Student: The target is primosomal replication protein N, which helps restart stalled DNA replication in bacteria. The binder is an antibody Fv, made of a heavy and a light variable domain.
Target sequence: MNQRNHFLVEGHLLITDTVRHTPAGIAMIEGWIIHQSEQGEAGLQRKIDCEMPFVALGEICEKLLKTPSKQNIKCKGFLAARSSKYRQSMVLHITAFEYLN
Starting binder, heavy then light: VH: DVQLQESGPSLVKPSQTLSLTCSVTGDSITNGSWSWIRKFPGNRLEYMGYVYYDGDTEYNPSLKSRISITRDTSKNQYYLDLNSVTTEDTATYYCANGIGRYWGQGTLVTVSA VL: DIVLTQSPATLSVTPGNSVSLSCRASQSVYQLFHWYQQKSHESPRLLIKYADELESGIPSRFSGSGSGTDFTLSINSVETEDFGMYFCQQFLLAPSTFGGGTKLEIK

Structure prediction before any mutation:
């Protein structure tokens, strides 16, 4: 019944200088995960350089807000649409993370 | 350096609209978030609302039927309108950036017949 | 609304001594919580962000601790310039709320 939706991505964060609140009143931050990697695809090595939109709610907000600038982290979470109107525009909901060396 | 300055009338009659301007220098109001806070007699502070970098607003539910926060990005100013004021709206009004690092000097607004 | 209760309401101290100010939240706010100072006829000044991070330009004699519901602002060796009001603030839940303040005064 419940389909799996789990993502893992590494990078550092550009967090907007703003804490917002959801309609339910919970603290939310947003920004981008700055990601660089090399990936094997179709027998070729590709350089990947992208900025992935994210949001984080509640307790994860406070933990991410205390993360040092340029700290590389491993982010875990799920993808969801930005809105019901724009179902093809996705954002990563970070639910857990850890620092990388 | 970022500076904020409130301007507007110091006296407003009951039932009128209280209108204030915050002028921002040293940063663009299209960065971050910008707020209005008031301090009542007796040292009680209340967040009134925010305008965000993208123009969206968030209001204190206790004020939502009376409050409007707008901005003019070409002037780097944002505004507070509080409708239908009563003497209970007498307070010192501050503008501030979202994290509260930079505050205006505050302006006392008295609501009196 | 999350209620922040500050204690004591007034704290008298001789310069050179150390003090601690308390703020208790009616429910957990994690560390989405700030401390401000406000002296007479001045605007509030951010002291401690996210419960325990000292704001740039604030003297190191100030420190913050706590998470969840119980928070403490500590001032080591109080100086005459430190007298005034101190407010706590939470921003986990809208609307963001402030405590009622603690007045720090000379003994």
């Amino acid at each position: 019944m419940n389909q799996r939706n789990h993502f893992l991505v590494e990078g550092h964060l550009l967090i907007t200088d703003t804490v917002r609140h959801t309609p339910a009143g919970i603290a939310m931050i947003e920004g981008w995960i700055i990601h660089q990697s090399e990936q094997g695809e179709a027998g070729l090595q590709r350089k990947i350089d992208c900025e992935m939109p994210f949001v984080a709610l509640g307790e994860i907000c406070e933990k991410l807000l205390k993360t040092p600038s340029k700290q590389n982290i491993k982010c875990k979470g799920f993808l969801a649409a930005r809105s019901s109107k724009y179902r093809q525009s996705m954002v990563l909901h970070i639910t857990a993370f850890e620092y990388l060396n | 350096d970022v500076q904020l300055q409130e301007s507007g009338p110091s006296l407003v009659k009951p039932s009128q609209t209280l209108s204030l301007t915050c002028s921002v220098t040293g940063d663009s109001i299209t960065n971050g978030s910008w707020s209005w806070i008031r301090k009542f007699p007796g040292n009680r502070l209340e967040y009134m609302g925010y305008v965000y970098y993208d123009g969206d607003t968030e209001y204190n539910p206790s004020l939502k039927s009376r409050i409007s926060i707008t901005r003019d990005t070409s002037k780097n100013q944002y505004y507070l309108d509080l409708n239908s004021v009563t003497t209970e709206d007498t307070a010192t009004y501050y503008c501030a950036n979202g994290i509260g690092r930079y505050w205006g000097q505050g302006t006392l607004v008295t609501v009196s017949a | 609304d999350i209620v922040l209760t500050q204690s004591p309401a007034t704290l008298s101290v001789t310069p050179g001594n150390s003090v601690s100010l308390s703020c208790r939240a009616s429910q957990s706010v994690y560390q989405l919580f700030h401390w401000y100072q406000q002296k007479s006829h001045e605007s509030p000044r951010l002291l401690i962000k996210y419960a325990d991070e000292l704001e740039s330009g604030i003297p190191s004699r100030f420190s913050g601790s706590g998470s969840g519901t119980d928070f403490t602002l500590s001032i080591n060796s109080v100086e005459t310039e430190d007298f005034g009001m101190y407010f706590c603030q939470q921003f986990l839940l809208a609307p963001s709320t402030f405590g009622g303040g603690t007045k720090l005064e000379i003994k």
Where does the antibody sit?

Tutor: On a face built from a strand and loop around Thr18 to Ala27 and a helix running from Glu59 to Lys66. The heavy chain mostly covers the first part, while the light chain reaches both. Residues are numbered sequentially along each chain. Every structure and every binding outcome we discuss is computed; none has been measured.

Student: Let me begin in the first light-chain loop, CDR-L1, where Tyr30 lies against target Glu59 and Glu62. Should I expect light Tyr30His to boost binding?

Tutor: No, expect essentially no change, according to the prediction. His30 still rests on Glu59 and Glu62. Nearby, small contacts are traded: light Leu92 leaves Gly58 but gains a backbone hydrogen bond to His21. A plausible reading is that a smaller ring fills the same role here. The starting design stays the running best.

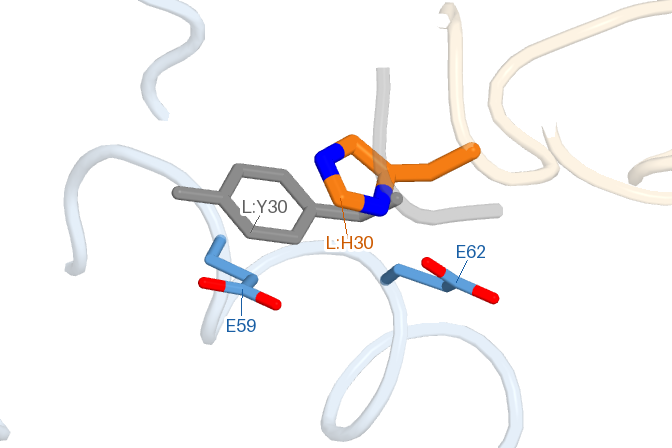
Close-up of light Tyr30His with target Glu59 and Glu62; the old side chain is gray, the new one orange and the target's residues blue. These views use one predicted model apiece and draw its polar contacts as dashes; a bond that most other predictions lack is treated as absent in the text.

Student: Next door is light Gln31. Its side chain lies on target Glu62 and Lys66, and its backbone hydrogen-bonds to Glu62. Tell me whether light Gln31Gly affects how the binder binds the target.

Tutor: It seems to: predicted binding improves, so this variant becomes the running best. Gly31 keeps the backbone hydrogen bond to Glu62 but gives up the side-chain packing, and light Tyr30 also lets go of Glu62. Fewer contacts don't explain a gain. Perhaps the glutamine side chain was simply not earning its place.

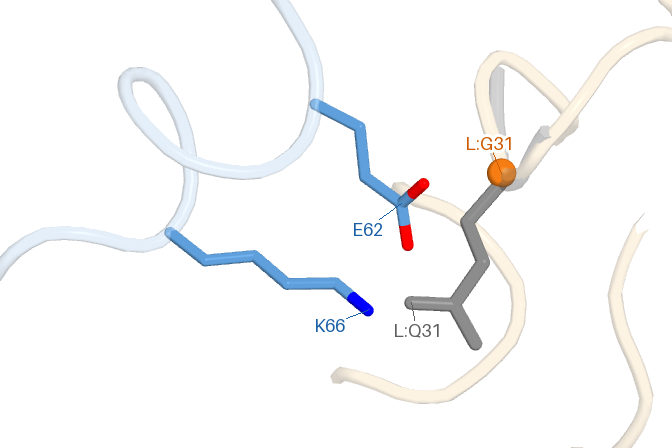
Close-up of light Gln31Gly with target Glu62 and Lys66.

Student: Now a pair: heavy Gly32Ser in CDR-H1, near target Thr18, and light Tyr50Ala in CDR-L2, where the tyrosine covers Leu65 and Lys66. Is binding to the target diminished in the variant?

Tutor: Yes, diminished in the prediction, and the running best is unchanged. The model gives no reliable placement for either new residue, so we can't list replacement contacts. Before the edits, Gly32 makes only slight contact, whereas Tyr50 also has a backbone hydrogen bond to Lys66. Losing the large ring may matter, but the two edits aren't separated.

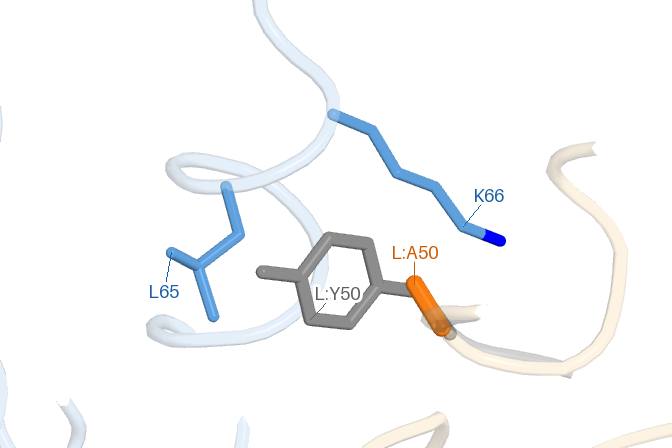
Close-up of light Tyr50Ala with target Leu65 and Lys66, the variant laid onto the earlier design's pose.

Student: Light Leu92, in CDR-L3, pairs backbone to backbone with target Ala27 and touches Gly58. If we make light Leu92Phe, do we lose affinity?

Tutor: No, we gain it, by prediction, and the variant becomes the running best. Phe92 keeps both the backbone pairing and the contact with Gly58, and adds packing on Ile26. The larger aromatic side chain probably covers more of this nonpolar patch.

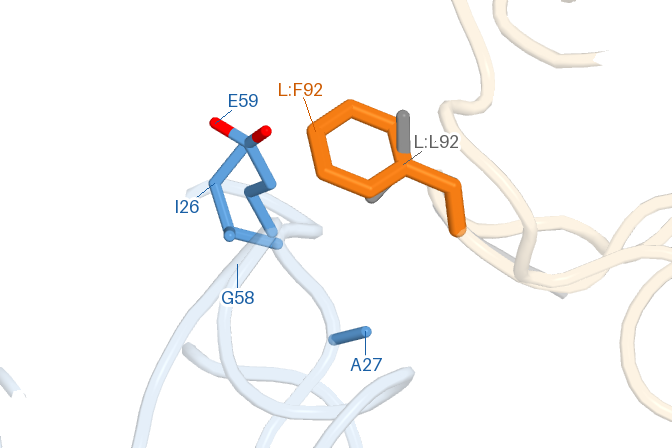
Close-up of light Leu92Phe with target Ile26, Ala27, Gly58 and Glu59.

Student: Staying with those two light-chain loops, should I expect light Gly31Asn together with light Phe92Leu to boost binding?

Tutor: No, expect a steep decline; the running best stands. Leu92 keeps its backbone bond to Ala27 but loses the packing on Ile26 and Gly58. Asn31 packs on Glu62 where Gly31 made a backbone hydrogen bond. The whole modelled binding arrangement also moves, with heavy Tyr53 now meeting target Arg82. Less nonpolar cover at 92 may contribute, but the pair can't be split.

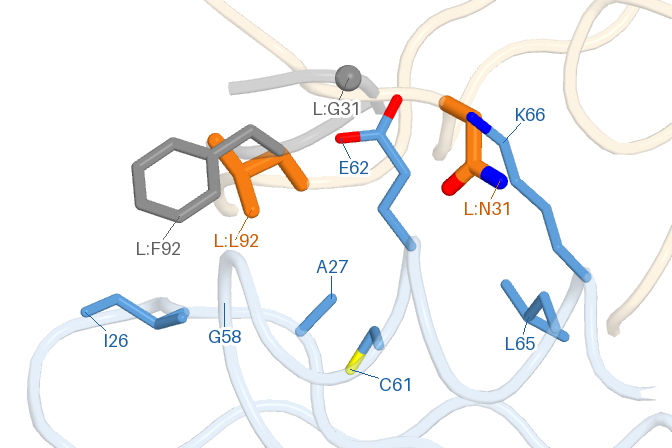
Close-up of light Phe92Leu and light Gly31Asn with target Ile26, Ala27, Gly58, Cys61, Glu62, Leu65 and Lys66.

Student: Another light-chain pair: Gly31Glu, facing target Glu62, and Phe91Tyr in CDR-L3, where the phenylalanine packs on Val19 and its backbone hydrogen-bonds to His21. Tell me whether they affect how the binder binds the target.

Tutor: They seem to: predicted binding weakens greatly, and the running best is kept. Neither new side chain can be placed with confidence, so the details are open. One likely problem is charge, since Glu31 would bring a negative group towards the negative Glu62. How much Tyr91 adds is unknown.

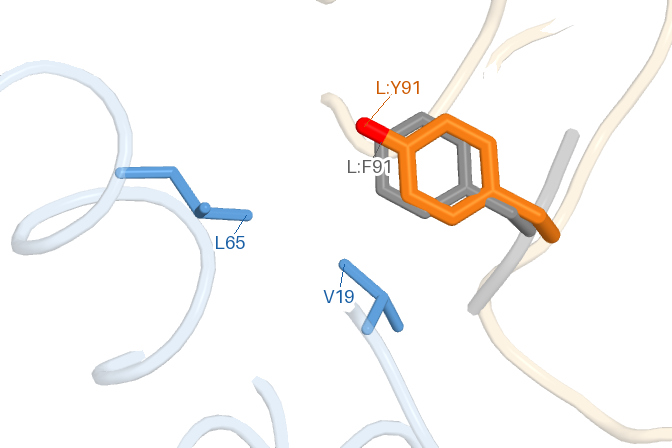
Close-up of light Phe91Tyr with target Val19 and Leu65.

Student: Over to CDR-H2. In the running best, heavy Tyr53 packs on target Thr16 and hydrogen-bonds to Glu30, while heavy Glu58 packs on and hydrogen-bonds to His21. Is binding diminished in the heavy Tyr53Met, Glu58Gln variant?

Tutor: No; it is enhanced in the prediction, and this becomes the running best. Met53 keeps Thr16 but drops the bond to Glu30, and Gln58 only grazes His21 and Thr22. Meanwhile heavy Tyr50 packs on Arg20 and takes up hydrogen bonds to His21. That new role for Tyr50 may offset what is lost, though neither edit can claim the gain alone.

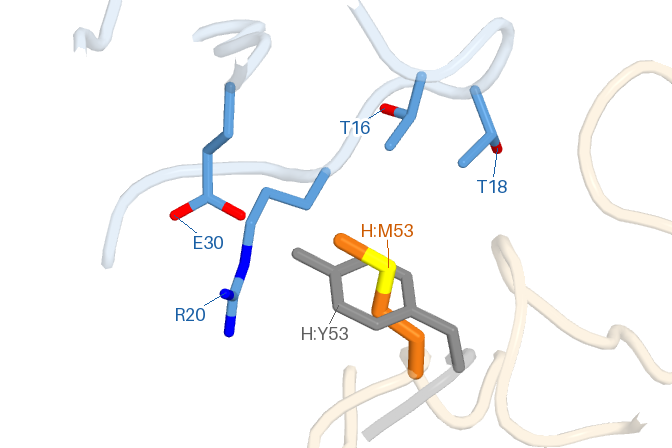
Close-up of heavy Tyr53Met with target Thr16, Thr18, Arg20 and Glu30.

Student: Heavy Ser33, in CDR-H1, hydrogen-bonds to target Thr18, and light Glu53, in CDR-L2, lies along Lys66. If we make heavy Ser33Ile and light Glu53Asp, do we lose affinity?

Tutor: Yes, predicted affinity falls sharply, so the running best remains. Ile33 packs on Thr18 and Arg20 but has no polar group to replace serine's hydrogen bond. Asp53, one carbon shorter, has no lasting contact with the target. Either change could hurt, and the variant doesn't tell us which dominates.

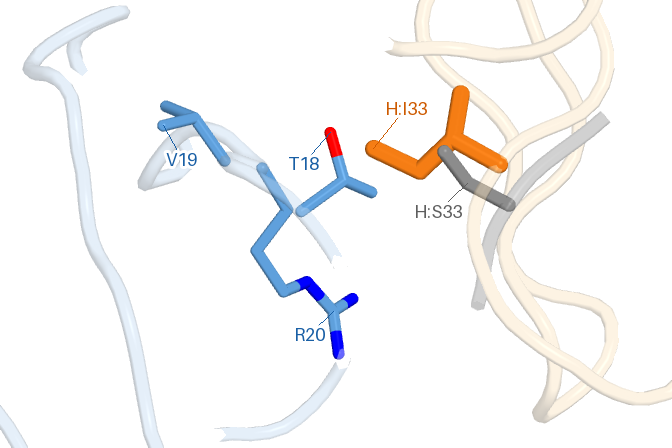
Close-up of heavy Ser33Ile with target Thr18, Val19 and Arg20.

Student: Back to light Tyr50 in CDR-L2, this time alone. Should I expect light Tyr50Trp to boost binding?

Tutor: No, expect a decline; the running best carries on. Trp50 retains the packing on Leu65 and Lys66 and the backbone hydrogen bond to Lys66, and even adds packing on Val19. The listed contacts therefore don't explain the loss. It may be that the bulkier ring system fits at some cost the contacts don't show.

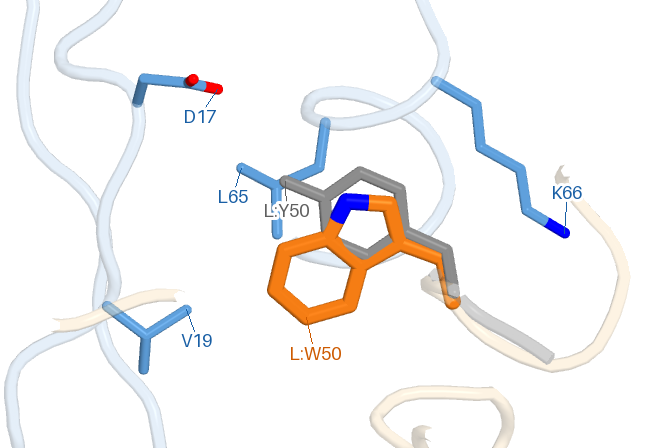
Close-up of light Tyr50Trp with target Asp17, Val19, Leu65 and Lys66.

Student: Heavy Tyr52, in CDR-H2, packs on target Arg20 and Glu30 and hydrogen-bonds to Glu30. Light Tyr30, in CDR-L1, still leans on Glu59. Tell me whether heavy Tyr52Trp with light Tyr30Ala affects how the binder binds the target.

Tutor: It seems to: predicted binding improves, giving us a new running best. Trp52 leaves Glu30 and spreads over Thr16, Thr18, Val19 and Arg20, while Ala30 still touches Glu59. Around them, heavy Arg101 forms a salt bridge with Asp17, and light Tyr50's side chain hydrogen-bonds to Asp17's backbone. Trp52's broad aromatic surface is a reasonable source of the gain, but the edits come together.

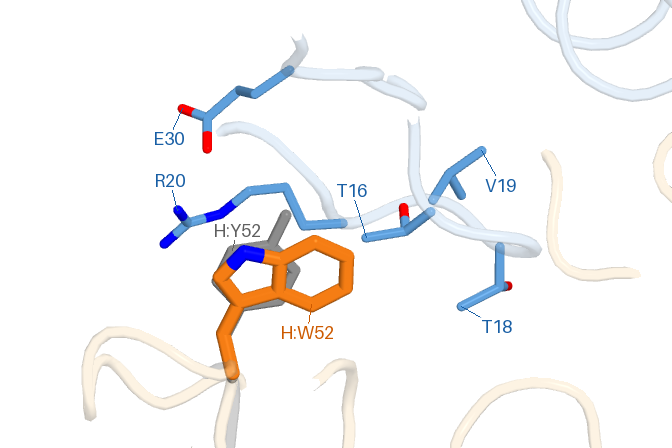
Close-up of heavy Tyr52Trp with target Thr16, Thr18, Val19, Arg20 and Glu30.

Student: With that new setting, is binding to the target diminished in the light Tyr50Trp, Phe92Asn variant?

Tutor: Yes, strongly diminished in the prediction, and the running best holds. Trp50 gains Thr18 and keeps its contacts with Leu65 and Lys66, but the side-chain hydrogen bond to Asp17's backbone disappears. Asn92 keeps the backbone pairing with Ala27 yet loses Gly58 and Glu59. A small polar side chain probably covers this patch poorly, though Trp50 shares the blame to an unknown degree.

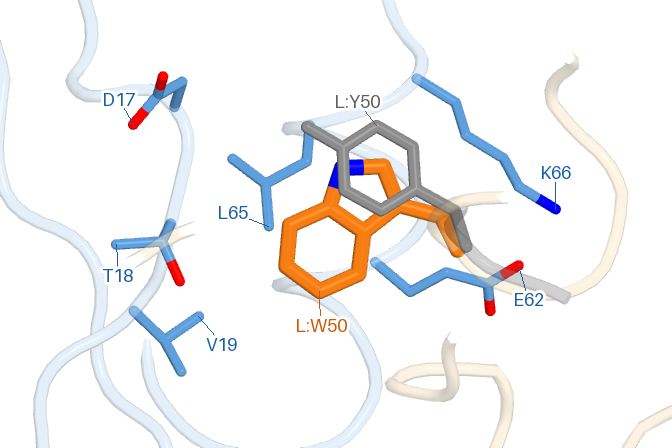
Close-up of light Tyr50Trp with target Asp17, Thr18, Val19, Glu62, Leu65 and Lys66.

Student: Heavy Asp54, in CDR-H2, forms a salt bridge with target Arg20. If we make heavy Asp54Tyr, do we lose affinity?

Tutor: Yes, predicted affinity falls a long way, and the running best is untouched. Tyr54 finds no stable partner on the target, and heavy Trp52 loses Thr16, Thr18 and Val19. This is a single edit, so the result belongs to position 54. The likely reason is the loss of a negative charge opposite a positive arginine.

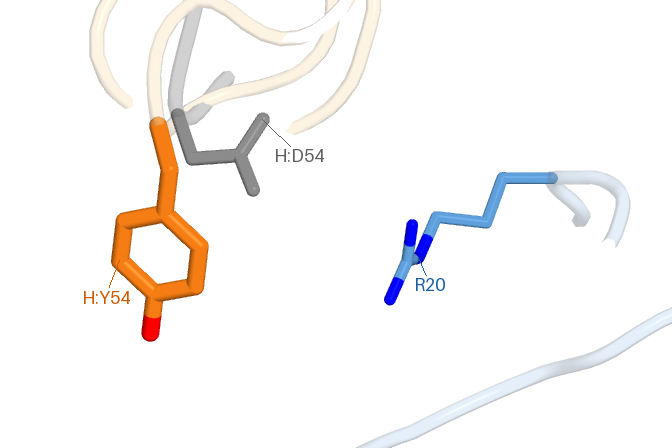
Close-up of heavy Asp54Tyr with target Arg20.

Student: Heavy Gly98, in CDR-H3, has only a glancing contact with target Thr18. Should I expect heavy Gly98Tyr to boost binding?

Tutor: No, expect a large decline; we keep the running best. Tyr98 does gain contacts: it packs on Thr18 and Val19, and its side chain hydrogen-bonds to Val19's backbone. But heavy Trp52 loses Thr16, and heavy Ile99 and Arg101 both lose Asp17. The added bulk probably disturbs neighbours that were already well placed.

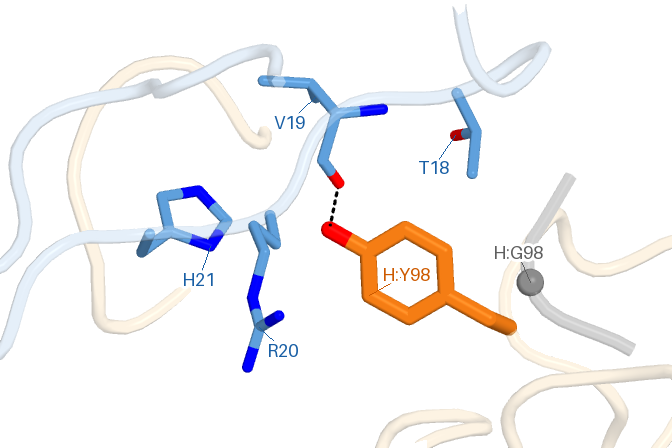
Close-up of heavy Gly98Tyr with target Thr18, Val19, Arg20 and His21.

Student: Light Ser28 sits at the rim, in CDR-L1, just grazing target Glu59. Tell me whether light Ser28Tyr affects how the binder binds the target.

Tutor: It doesn't appear to, in the prediction, so the running best is not replaced. Tyr28 both packs on Glu59 and hydrogen-bonds to it, yet nothing is gained overall. Perhaps contacts at this spot are worth little, or carry a cost that cancels them.

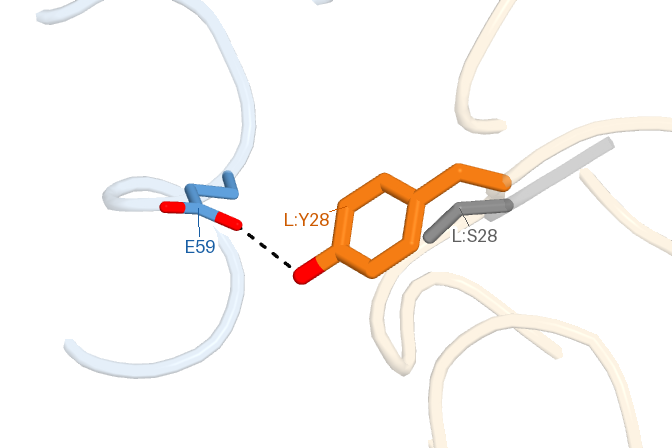
Close-up of light Ser28Tyr with target Glu59.

Student: Light Asp52, in CDR-L2, makes a salt bridge with target Lys66. Is binding diminished in the light Asp52Glu variant?

Tutor: No, it is undiminished by prediction, but not improved either, and the running best stays. Glu52 keeps the salt bridge and adds some packing on Lys66. Both side chains carry the same negative charge, which is probably what counts here.

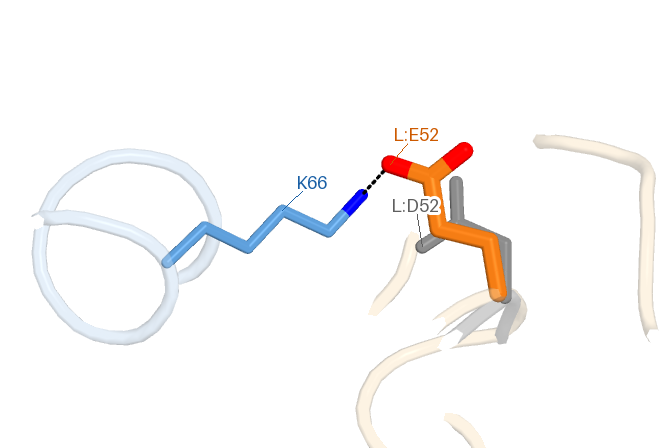
Close-up of light Asp52Glu with target Lys66.

Student: Now heavy Gly98Ser, in CDR-H3, paired with light Gly31Pro, in CDR-L1. If we make both, do we lose affinity?

Tutor: Yes, predicted affinity falls heavily, and the running best survives. Pro31 packs on Glu62 and Lys66, but the backbone hydrogen bond to Glu62 is gone. Ser98 makes no dependable contact. Elsewhere, heavy Ile99 loses Asp17, light Ala30 loses Glu59 and light Leu32 swaps Cys61 for Leu65. Losing that backbone bond may be part of the cause, but the edits aren't tested apart.

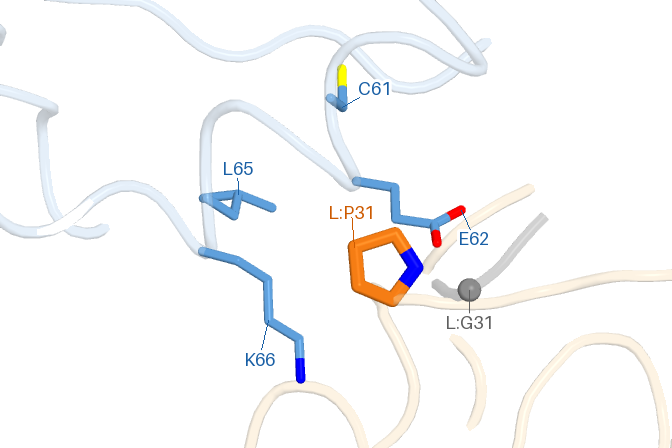
Close-up of light Gly31Pro with target Cys61, Glu62, Leu65 and Lys66.

Student: Returning to the rim beside target Glu59, should I expect light Ser28Pro to boost binding?

Tutor: No, expect no real change, and no new running best. Pro28 loses even the faint touch on Glu59 that serine had. Since that touch was so slight, its loss plausibly costs little.

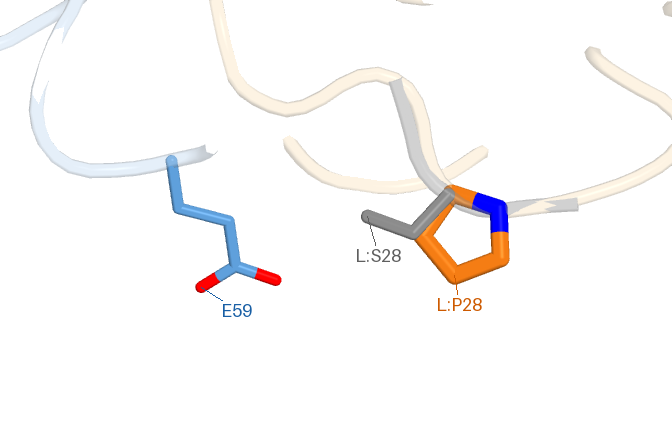
Close-up of light Ser28Pro with target Glu59.

Student: One more light-chain pair: Asp52Tyr, opposite target Lys66, and Ala94Tyr in CDR-L3, where the alanine packs on His21 and Gly25 and pairs backbone to backbone with Gly25. Tell me whether they affect how the binder binds the target.

Tutor: They seem to: predicted binding weakens severely, and the running best stands. Tyr94 keeps all of alanine's listed contacts. Tyr52, however, only skims Lys66 and has no charge to form the salt bridge, and light Gly31 loses its backbone bond to Glu62. The missing charge is a likely factor, without clearing Tyr94.

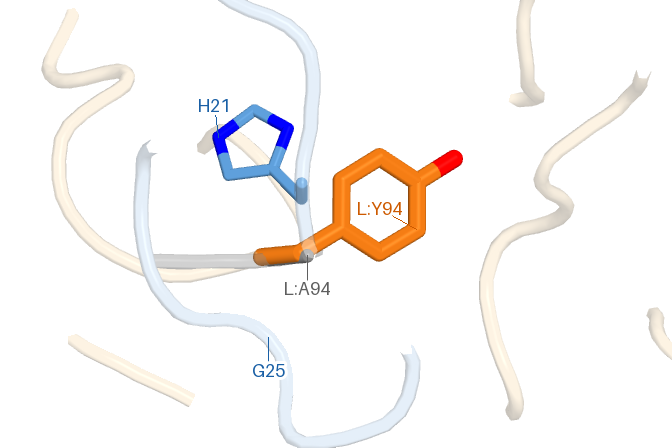
Close-up of light Ala94Tyr with target His21 and Gly25.

Student: So which design is best overall?

Tutor: The one made by heavy Tyr52Trp with light Tyr30Ala, built on the earlier gains. Relative to the start it carries heavy Tyr52Trp, Tyr53Met and Glu58Gln, and light Tyr30Ala, Gln31Gly and Leu92Phe. It is predicted to bind far better than the starting design.
Best design, heavy then light: VH: DVQLQESGPSLVKPSQTLSLTCSVTGDSITNGSWSWIRKFPGNRLEYMGYVWMDGDTQYNPSLKSRISITRDTSKNQYYLDLNSVTTEDTATYYCANGIGRYWGQGTLVTVSA VL: DIVLTQSPATLSVTPGNSVSLSCRASQSVAGLFHWYQQKSHESPRLLIKYADELESGIPSRFSGSGSGTDFTLSINSVETEDFGMYFCQQFFLAPSTFGGGTKLEIK

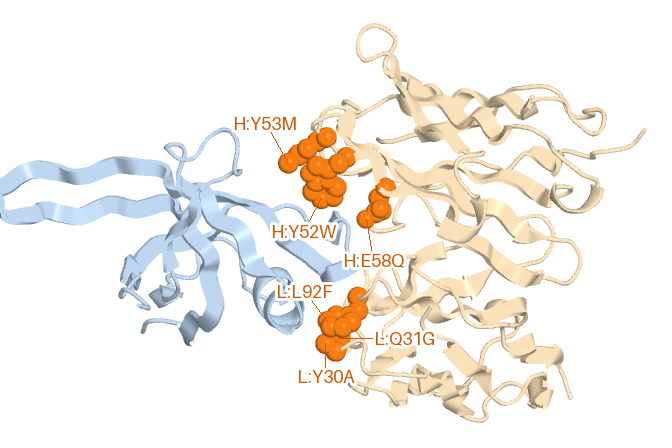
The whole final complex, with the target pale blue, the binder pale orange and the side chains that differ from the start shown as orange spheres.

Student: What does this target want from a binder?

Tutor: The predictions favor matching charge first. Target Arg20 wants acid from the heavy chain: Asp54 supplies it, and replacing it alone is very costly. Asp56 also bridges to Arg20 in the final model. Target Lys66 wants acid from light position 52, where Asp and Glu serve equally well; Tyr there fails, though only alongside Ala94Tyr. Heavy Arg101 answers target Asp17.

Next comes aromatic cover. Light position 92 favors Phe over Leu near Ile26 and Gly58, and the variants with Leu or Asn there do badly, each with a second edit. Light position 50 favors Tyr: Trp is worse even alone, so bigger is not better. Heavy Trp52 looks useful across Thr16 to Arg20, but it arrives with light Tyr30Ala. Heavy Met53 and Gln58 likewise come as a pair.

Then leave room where the fit is close. Light position 31 favors Gly over Gln, with its backbone bonded to Glu62; Asn, Glu and Pro all appear in losing pairs. Heavy position 98 favors Gly, and Tyr there is harmful despite its new contacts. Keeping heavy Ser33, light Glu53 and light Phe91 is the cautious choice, since their replacements were only seen in losing pairs. Light position 28 is forgiving but offers little.

The wider lesson is that counting contacts can mislead: a new one helps only if it doesn't cost the better ones around it.